# Editing a nanobody against a carboxymuconolactone decarboxylase family protein

The target is a carboxymuconolactone decarboxylase family protein from Chengkuizengella.

Target sequence: MSFDKGISNIKEIAGADGIHAVEAIQDLHPDIHKYIVQFGFGEIYSRSELDRKQQEMITISCLITLGDTANQLRFHFKAALNIGITPQELFGIVIHCIPYAGFPRVLNALQIAKEIIDEAN

Starting nanobody, numbered sequentially along the chain: QVQLQESGGGLVQPGGSLRLSCAASGSTSNIKFIGWYRQVPGKERELVATISTSGRTIFADSARGRFTISRGNAKNTVYLQMNNLKPEDTAVYYCWSFEGPDWYRGTWGQGTQVTVSS

This is the structural model for those sequences.
């Protein structure tokens, strides 16, 4: 079922940190938790057109462009590293967004990426 | 800011039991989960068990059934009861807190050594 698949996908993509982040949302609102797990990770991330790295590159680019997404960027930068995107590739993804998201949003994202990479060391 | 202090590690024979304690202090209202990771030298830290403020638990498969996690009522203290210990449970055990809602960051304790050998 999509919910169980969502939990499995979160564990694969984002590891223990990801499961804890998502489970914490249940205390905020159980319906939002269900929608994120079942639809977001269970249905959308279960599509076969893109592999895990490609999926995370797209998600990160969208979050940078939206802005005001620091917590979601922290989650997905950690997820990206967990699935094998290198720090160099991660900086490359963020920098690639400049022509379309602009320097301010990219600078905010670069700060977060540096924090996440430094924590992993 | 959260600070974590572990205690209760030591040397135990196979089949034995240990109880680890973790005392949290500081900005503890932000803690969403608190519990334990462990690290064998040369390997990455791995989840053992965590417990949320509402009592929900997350266990690694290797810990399920042998370990229990609980919170102290009178203190910001979390306990890991480890039973039927095996040599492969030998590791440094770290208290870890997962803090939200805006940051989703973890804080680590200093670690306590658990050694299971005959």

All structures here, and the effects of every edit, are computed rather than measured.

## The CDR3 loop

The first step puts proline in place of the binder's Phe98 and threonine in place of Asp102. Phe98 rests against target His20 and Ala21, while the backbone of Asp102 hydrogen-bonds to target Asn71. The variant's predicted affinity decreases. No reliable pose emerges; losing the aromatic ring may matter, but the edits cannot be separated.

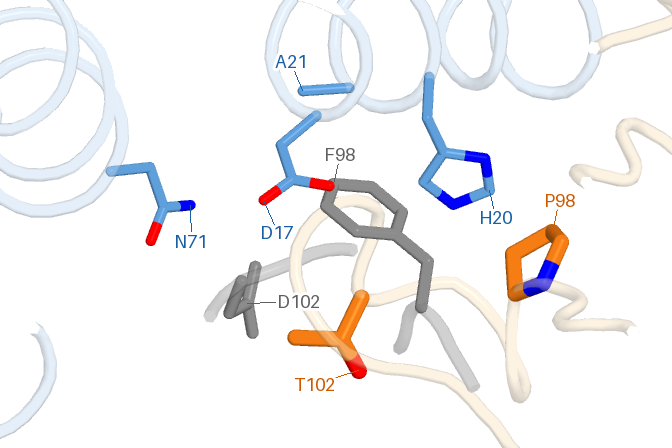
Pro98 and Thr102 near target Asp17, His20, Ala21 and Asn71, with old side chains gray, new ones orange and target residues blue. Each close-up shows one of several predicted models, with close polar atoms joined by dashes; the description keeps to bonds found in a majority of the models.

## CDR2 and neighboring loops

Next come arginine in place of Ser54, which grazes target Asp27, and glutamate in place of Arg56, which forms a salt bridge with target Glu23 and hydrogen-bonds to its backbone and to Gln26. The expected effect on affinity is detrimental. The binder's placement becomes uncertain, perhaps because Glu56 brings negative charge to an acidic patch.

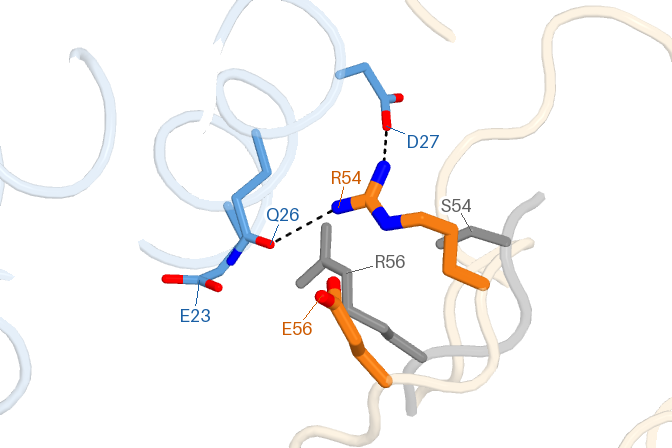
Arg54 and Glu56 with target Glu23, Gln26 and Asp27.

Step three tries isoleucine in place of Thr50, which touches and hydrogen-bonds to target His20. Set against the current lead, still the starting design, this is a weaker predicted binder. Its pose is unresolved, but isoleucine cannot make that side-chain hydrogen bond, suggesting that a polar group matters here.

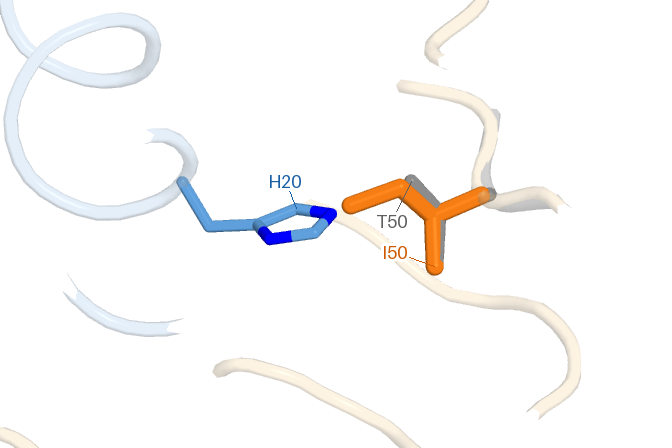
The Ile50 variant laid onto the earlier pose, beside target His20.

Step four puts lysine in place of the same Thr50 and proline in place of Asp102, whose backbone bonds to target Asn71. The prediction is a gain of affinity, and this variant becomes the current lead.

Lys50 keeps both interactions with target His20 and adds a salt bridge to Glu23, while Pro102 lies against target Arg74. Elsewhere, binder Tyr37 and Ser52 gain hydrogen bonds to target His20 and Asp27, respectively, and Pro101 meets target Asn71. Binder Arg56 loses its Glu23 salt bridge, and Ile58 leaves His20. Lysine's reach and charge may help, as may proline's stiffening of CDR3, but neither is tested alone.

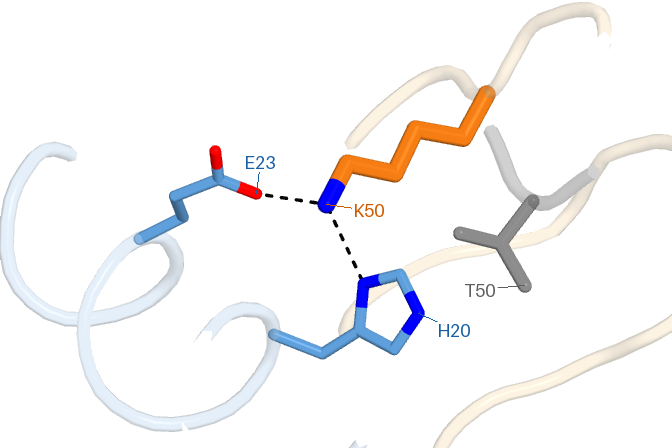
Lys50 with target His20 and Glu23.

The following step places lysine at Ser54, now hydrogen-bonded to target Asp27, and threonine at Phe98, which now covers target Asp17, His20 and Ala21. In the model, this sharply reduces binding. With no dependable pose, either the missing hydroxyl or the missing ring could be responsible.

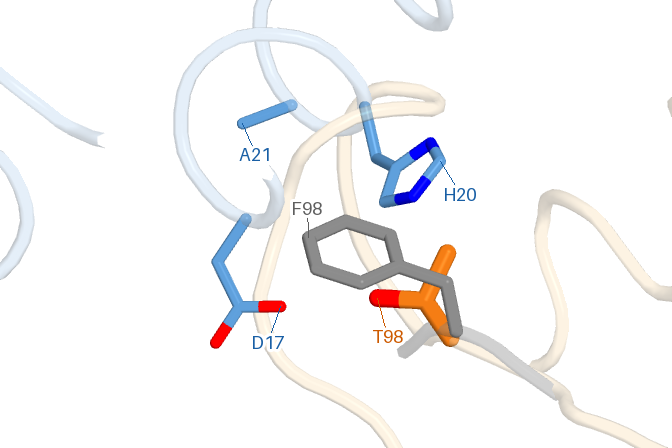
The Thr98 variant overlaid on the earlier pose, with target Asp17, His20 and Ala21.

## Phe98 in CDR3

Step six tests lysine in place of Phe98 alone, at that same three-residue patch. Predicted affinity falls steeply. No clear binding arrangement remains. Although target Asp17 offers an opposite charge, a flexible lysine is probably a poor substitute for a broad nonpolar face.

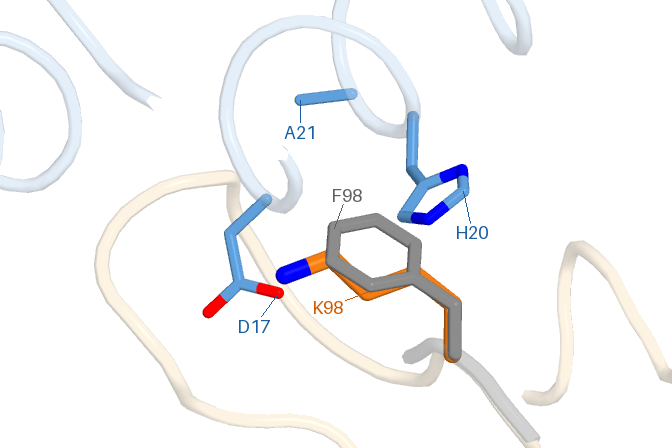
The Lys98 variant superimposed on the earlier pose, with target Asp17, His20 and Ala21.

Step seven puts proline in place of Phe98, again as the only edit. The computed effect on affinity is strongly detrimental. The complex is again poorly defined. Threonine, lysine and proline all lack the ring that spans the patch, which is the simplest explanation for their shared outcome.

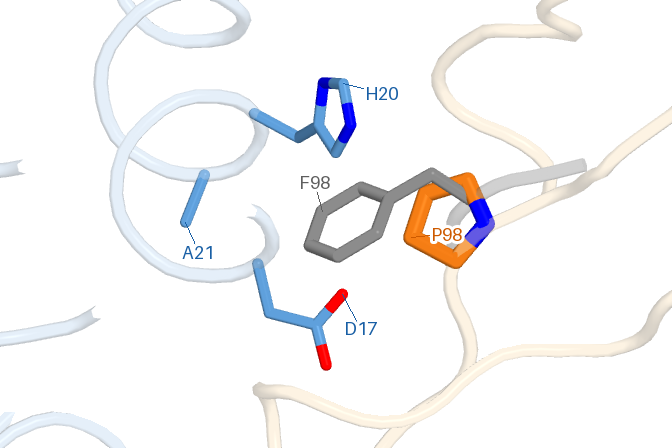
The Pro98 variant on the earlier pose, with target Asp17, His20 and Ala21.

## The Asp27 edge and the His20 patch

Step eight introduces arginine in place of Ser52, a hydrogen-bond partner of target Asp27. Compared with the current lead, the variant is expected to bind far more weakly. It has no trustworthy pose. The charge suits this acidic surface, so arginine's bulk is the likelier problem.

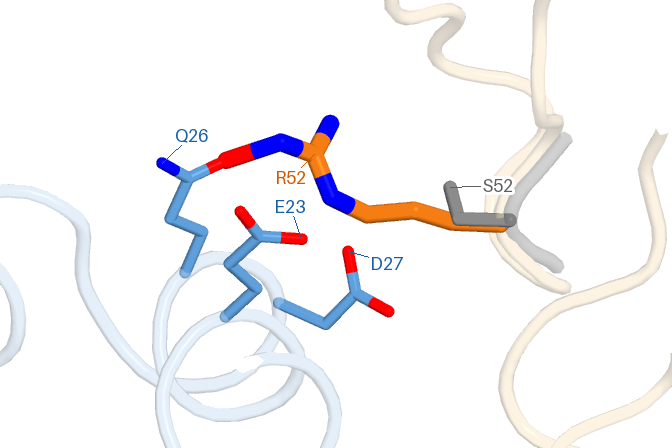
Arg52 with target Glu23, Gln26 and Asp27.

Next is aspartate in place of Ser54, which also bonds to target Asp27. The predicted outcome is a large loss of affinity. The model cannot settle on a placement, plausibly because two neighboring carboxylates repel each other.

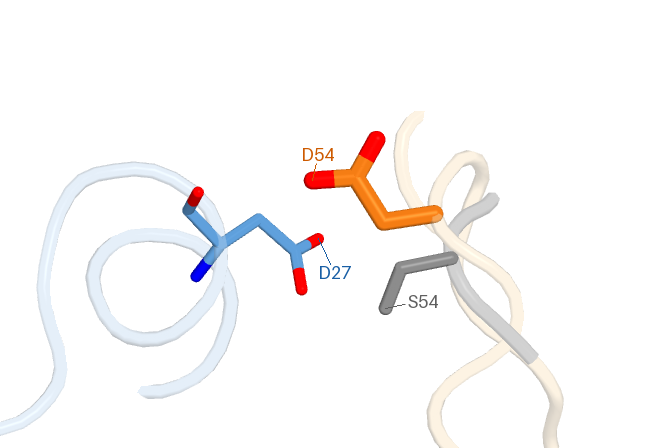
Asp54 with target Asp27.

Step ten moves to CDR1, with arginine in place of Lys32 and aspartate in place of Phe33. Lys32 touches target Ala24, and Phe33 lies across target His20, Glu23 and Ala24. Together the edits greatly reduce modelled binding. The pose is uncertain. Swapping a ring for an acid beside Glu23 looks the harsher edit, though Arg32 may contribute.

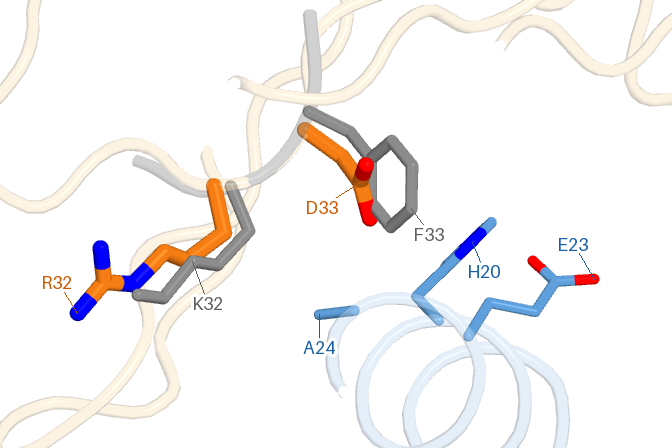
The Arg32 and Asp33 variant laid onto the earlier pose, with target His20, Glu23 and Ala24.

Step eleven pairs alanine in place of Ser54, removing the hydroxyl that bonds to target Asp27, with asparagine in place of Trp96, which leans on target His20. Predicted affinity drops substantially. No convincing complex forms, and either edit could explain it, since each takes away a side chain that engages the target.

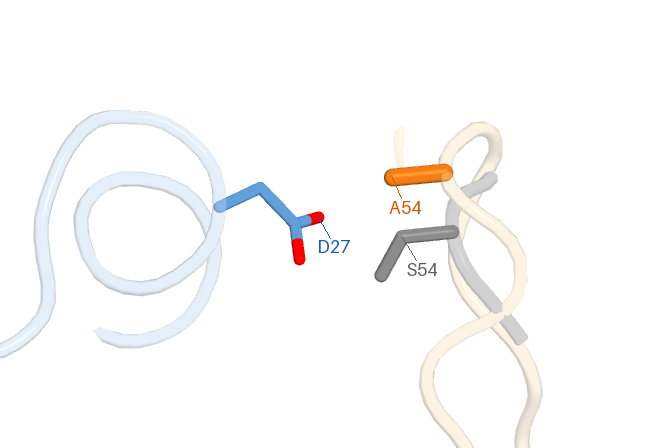
Ala54 with target Asp27.

Step twelve puts histidine in place of Ser54, Asp27's partner, and glycine in place of Trp103, whose backbone now hydrogen-bonds to target Lys78. The expected effect on affinity is beneficial, and both edits enter the current lead.

His54 rests against target Asp27 without the hydrogen bond, so that bond is apparently dispensable. Gly103 keeps the backbone bond to target Lys78, which needs no side chain, while binder Tyr104 loses its packing against target Asn71. These contacts do not explain the gain or reveal which edit supplies it.

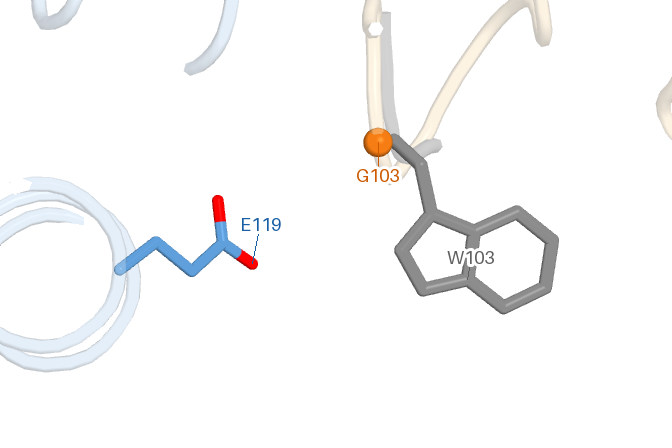
Gly103 with target Glu119.

Then comes glycine in place of Phe33, the ring over target His20, Glu23 and Ala24. Against the current lead, this is a much weaker predicted binder. Its position on the target is unresolved. This single edit suggests that the ring's packing matters, consistent with the earlier aspartate variant, though glycine may also loosen the loop.

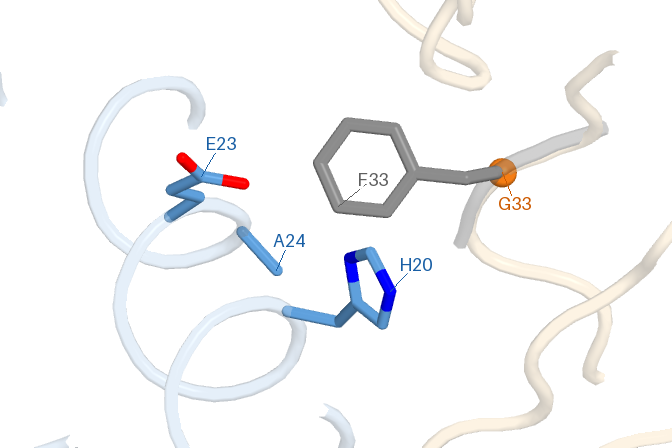
The Gly33 variant overlaid on the earlier pose, with target His20, Glu23 and Ala24.

## Positions 50 and 52 and the CDR3 tip

Step fourteen restores threonine in place of Lys50, which engages target His20 and Glu23, and puts phenylalanine in place of Tyr104. That tyrosine touches target Ala21, Arg74, Phe75 and Lys78, and hydrogen-bonds to Asn71's backbone and, through its own backbone, to Lys78. The prediction is a major loss of affinity.

Thr50 still holds target His20 but gives up the salt bridge. Phe104 keeps the Lys78 backbone bond, yet packs only against target Ala21 and Asn71. Binder Tyr37 trades its His20 hydrogen bond for contact with target Ala16, Ser52 lets go of Asp27, and Pro101 leaves Asn71. The lysine's charge, the tyrosine's hydroxyl or both probably help seat the wider interface.

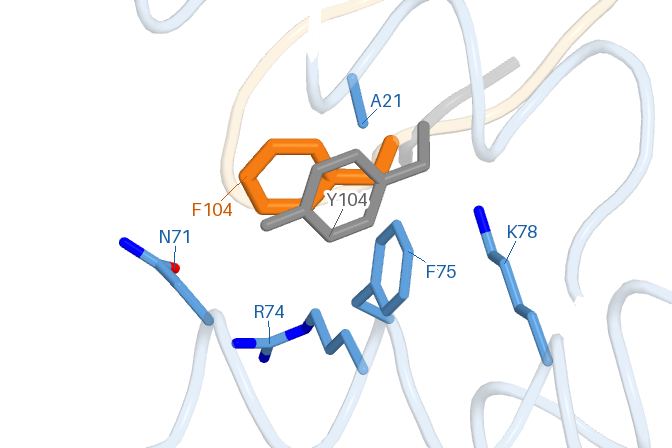
Phe104 with target Ala21, Asn71, Arg74, Phe75 and Lys78.

Step fifteen tries phenylalanine in place of Pro101, which touches only target Asn71. This edit boosts modelled binding and joins the current lead.

Phe101 spreads across target Ala21, Asn71, Arg74 and Phe75. Binder Tyr104 gains contact with target Asp17 and Gly18, and swaps its hydrogen bond to Asn71's backbone for one to Gly18's. Gly103 loses its bond to target Lys78. The larger ring likely covers partly nonpolar surface that proline could not reach, outweighing that loss.

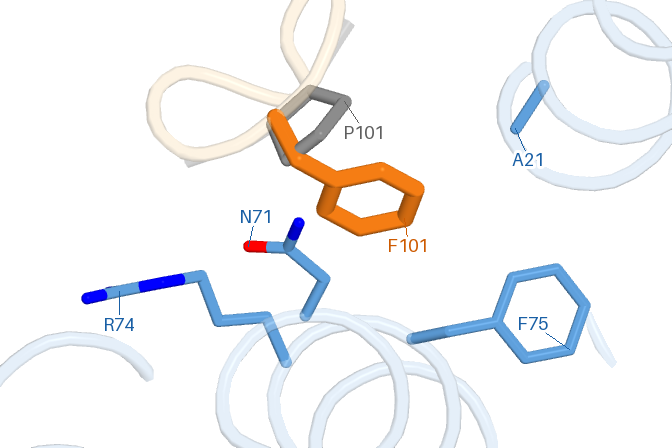
Phe101 with target Ala21, Asn71, Arg74 and Phe75.

The next step puts arginine in place of Lys50, the partner of target His20 and Glu23, and aspartate in place of Pro102, which sits against target Arg74. Computed affinity decreases markedly. There is no reliable pose to inspect. Arginine's wider tip may fit poorly, or CDR3 may need proline's rigidity; the paired edits leave this open.

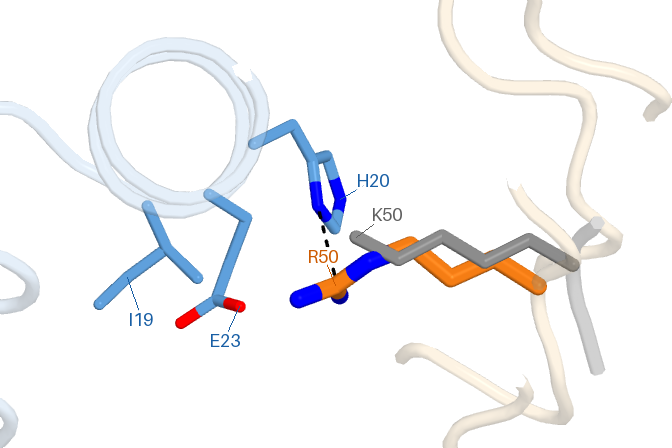
Arg50 with target Ile19, His20 and Glu23.

Step seventeen uses threonine in place of Ser52, whose hydroxyl bonds to target Asp27. The predicted effect on affinity is severely detrimental. Thr52 keeps that bond and adds packing against Asp27, but binder Tyr37 loses its hydrogen bond to target His20, and Lys50 no longer packs there. Even an extra methyl group may shift the binder, which agrees with arginine's result at this position.

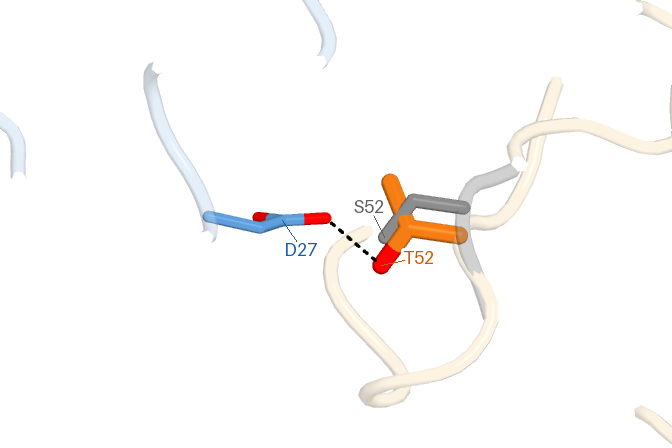
Thr52 with target Asp27.

## The whole interface

The best design is the one from step fifteen, carrying Lys50, His54, Phe101, Pro102 and Gly103. It has a confidently modelled interface and is predicted to bind far better than the starting nanobody.

Final sequence: QVQLQESGGGLVQPGGSLRLSCAASGSTSNIKFIGWYRQVPGKERELVAKISTHGRTIFADSARGRFTISRGNAKNTVYLQMNNLKPEDTAVYYCWSFEGFPGYRGTWGQGTQVTVSS

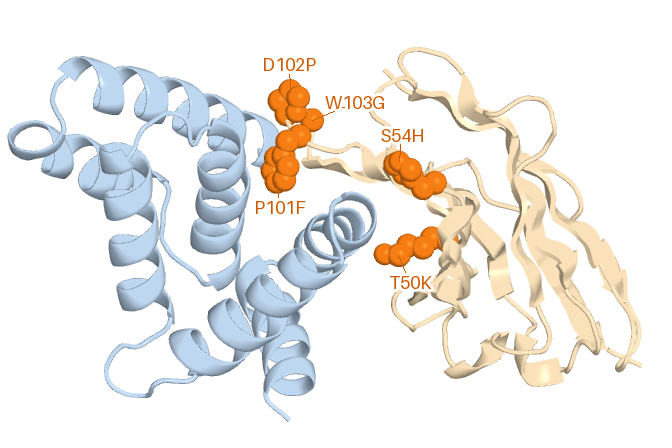
The final complex, with the target pale blue, the binder pale orange and side chains that differ from the start as orange spheres.

The predictions favor aromatic side chains around target His20, Ala21 and Ala24, most clearly binder Phe33 and Phe98, with weaker evidence for Trp96. They also favor Phe101 against target Asn71, Arg74 and Phe75, alongside Pro102 and Tyr104, although only Phe101's contribution is isolated. Position 103 can do without a large side chain.

Along the target's acidic Glu23 and Asp27, the favored arrangement is lysine at binder position 50, a small serine at 52, histidine or serine at 54, and arginine at 56. Binder Tyr37 adds a hydrogen bond to target His20 and Arg105 a salt bridge to target Glu119, though neither is edited. The predictions argue against removing the rings at 33 and 98, enlarging Ser52, putting nonpolar isoleucine at 50, or placing acidic side chains opposite Glu23 and Asp27.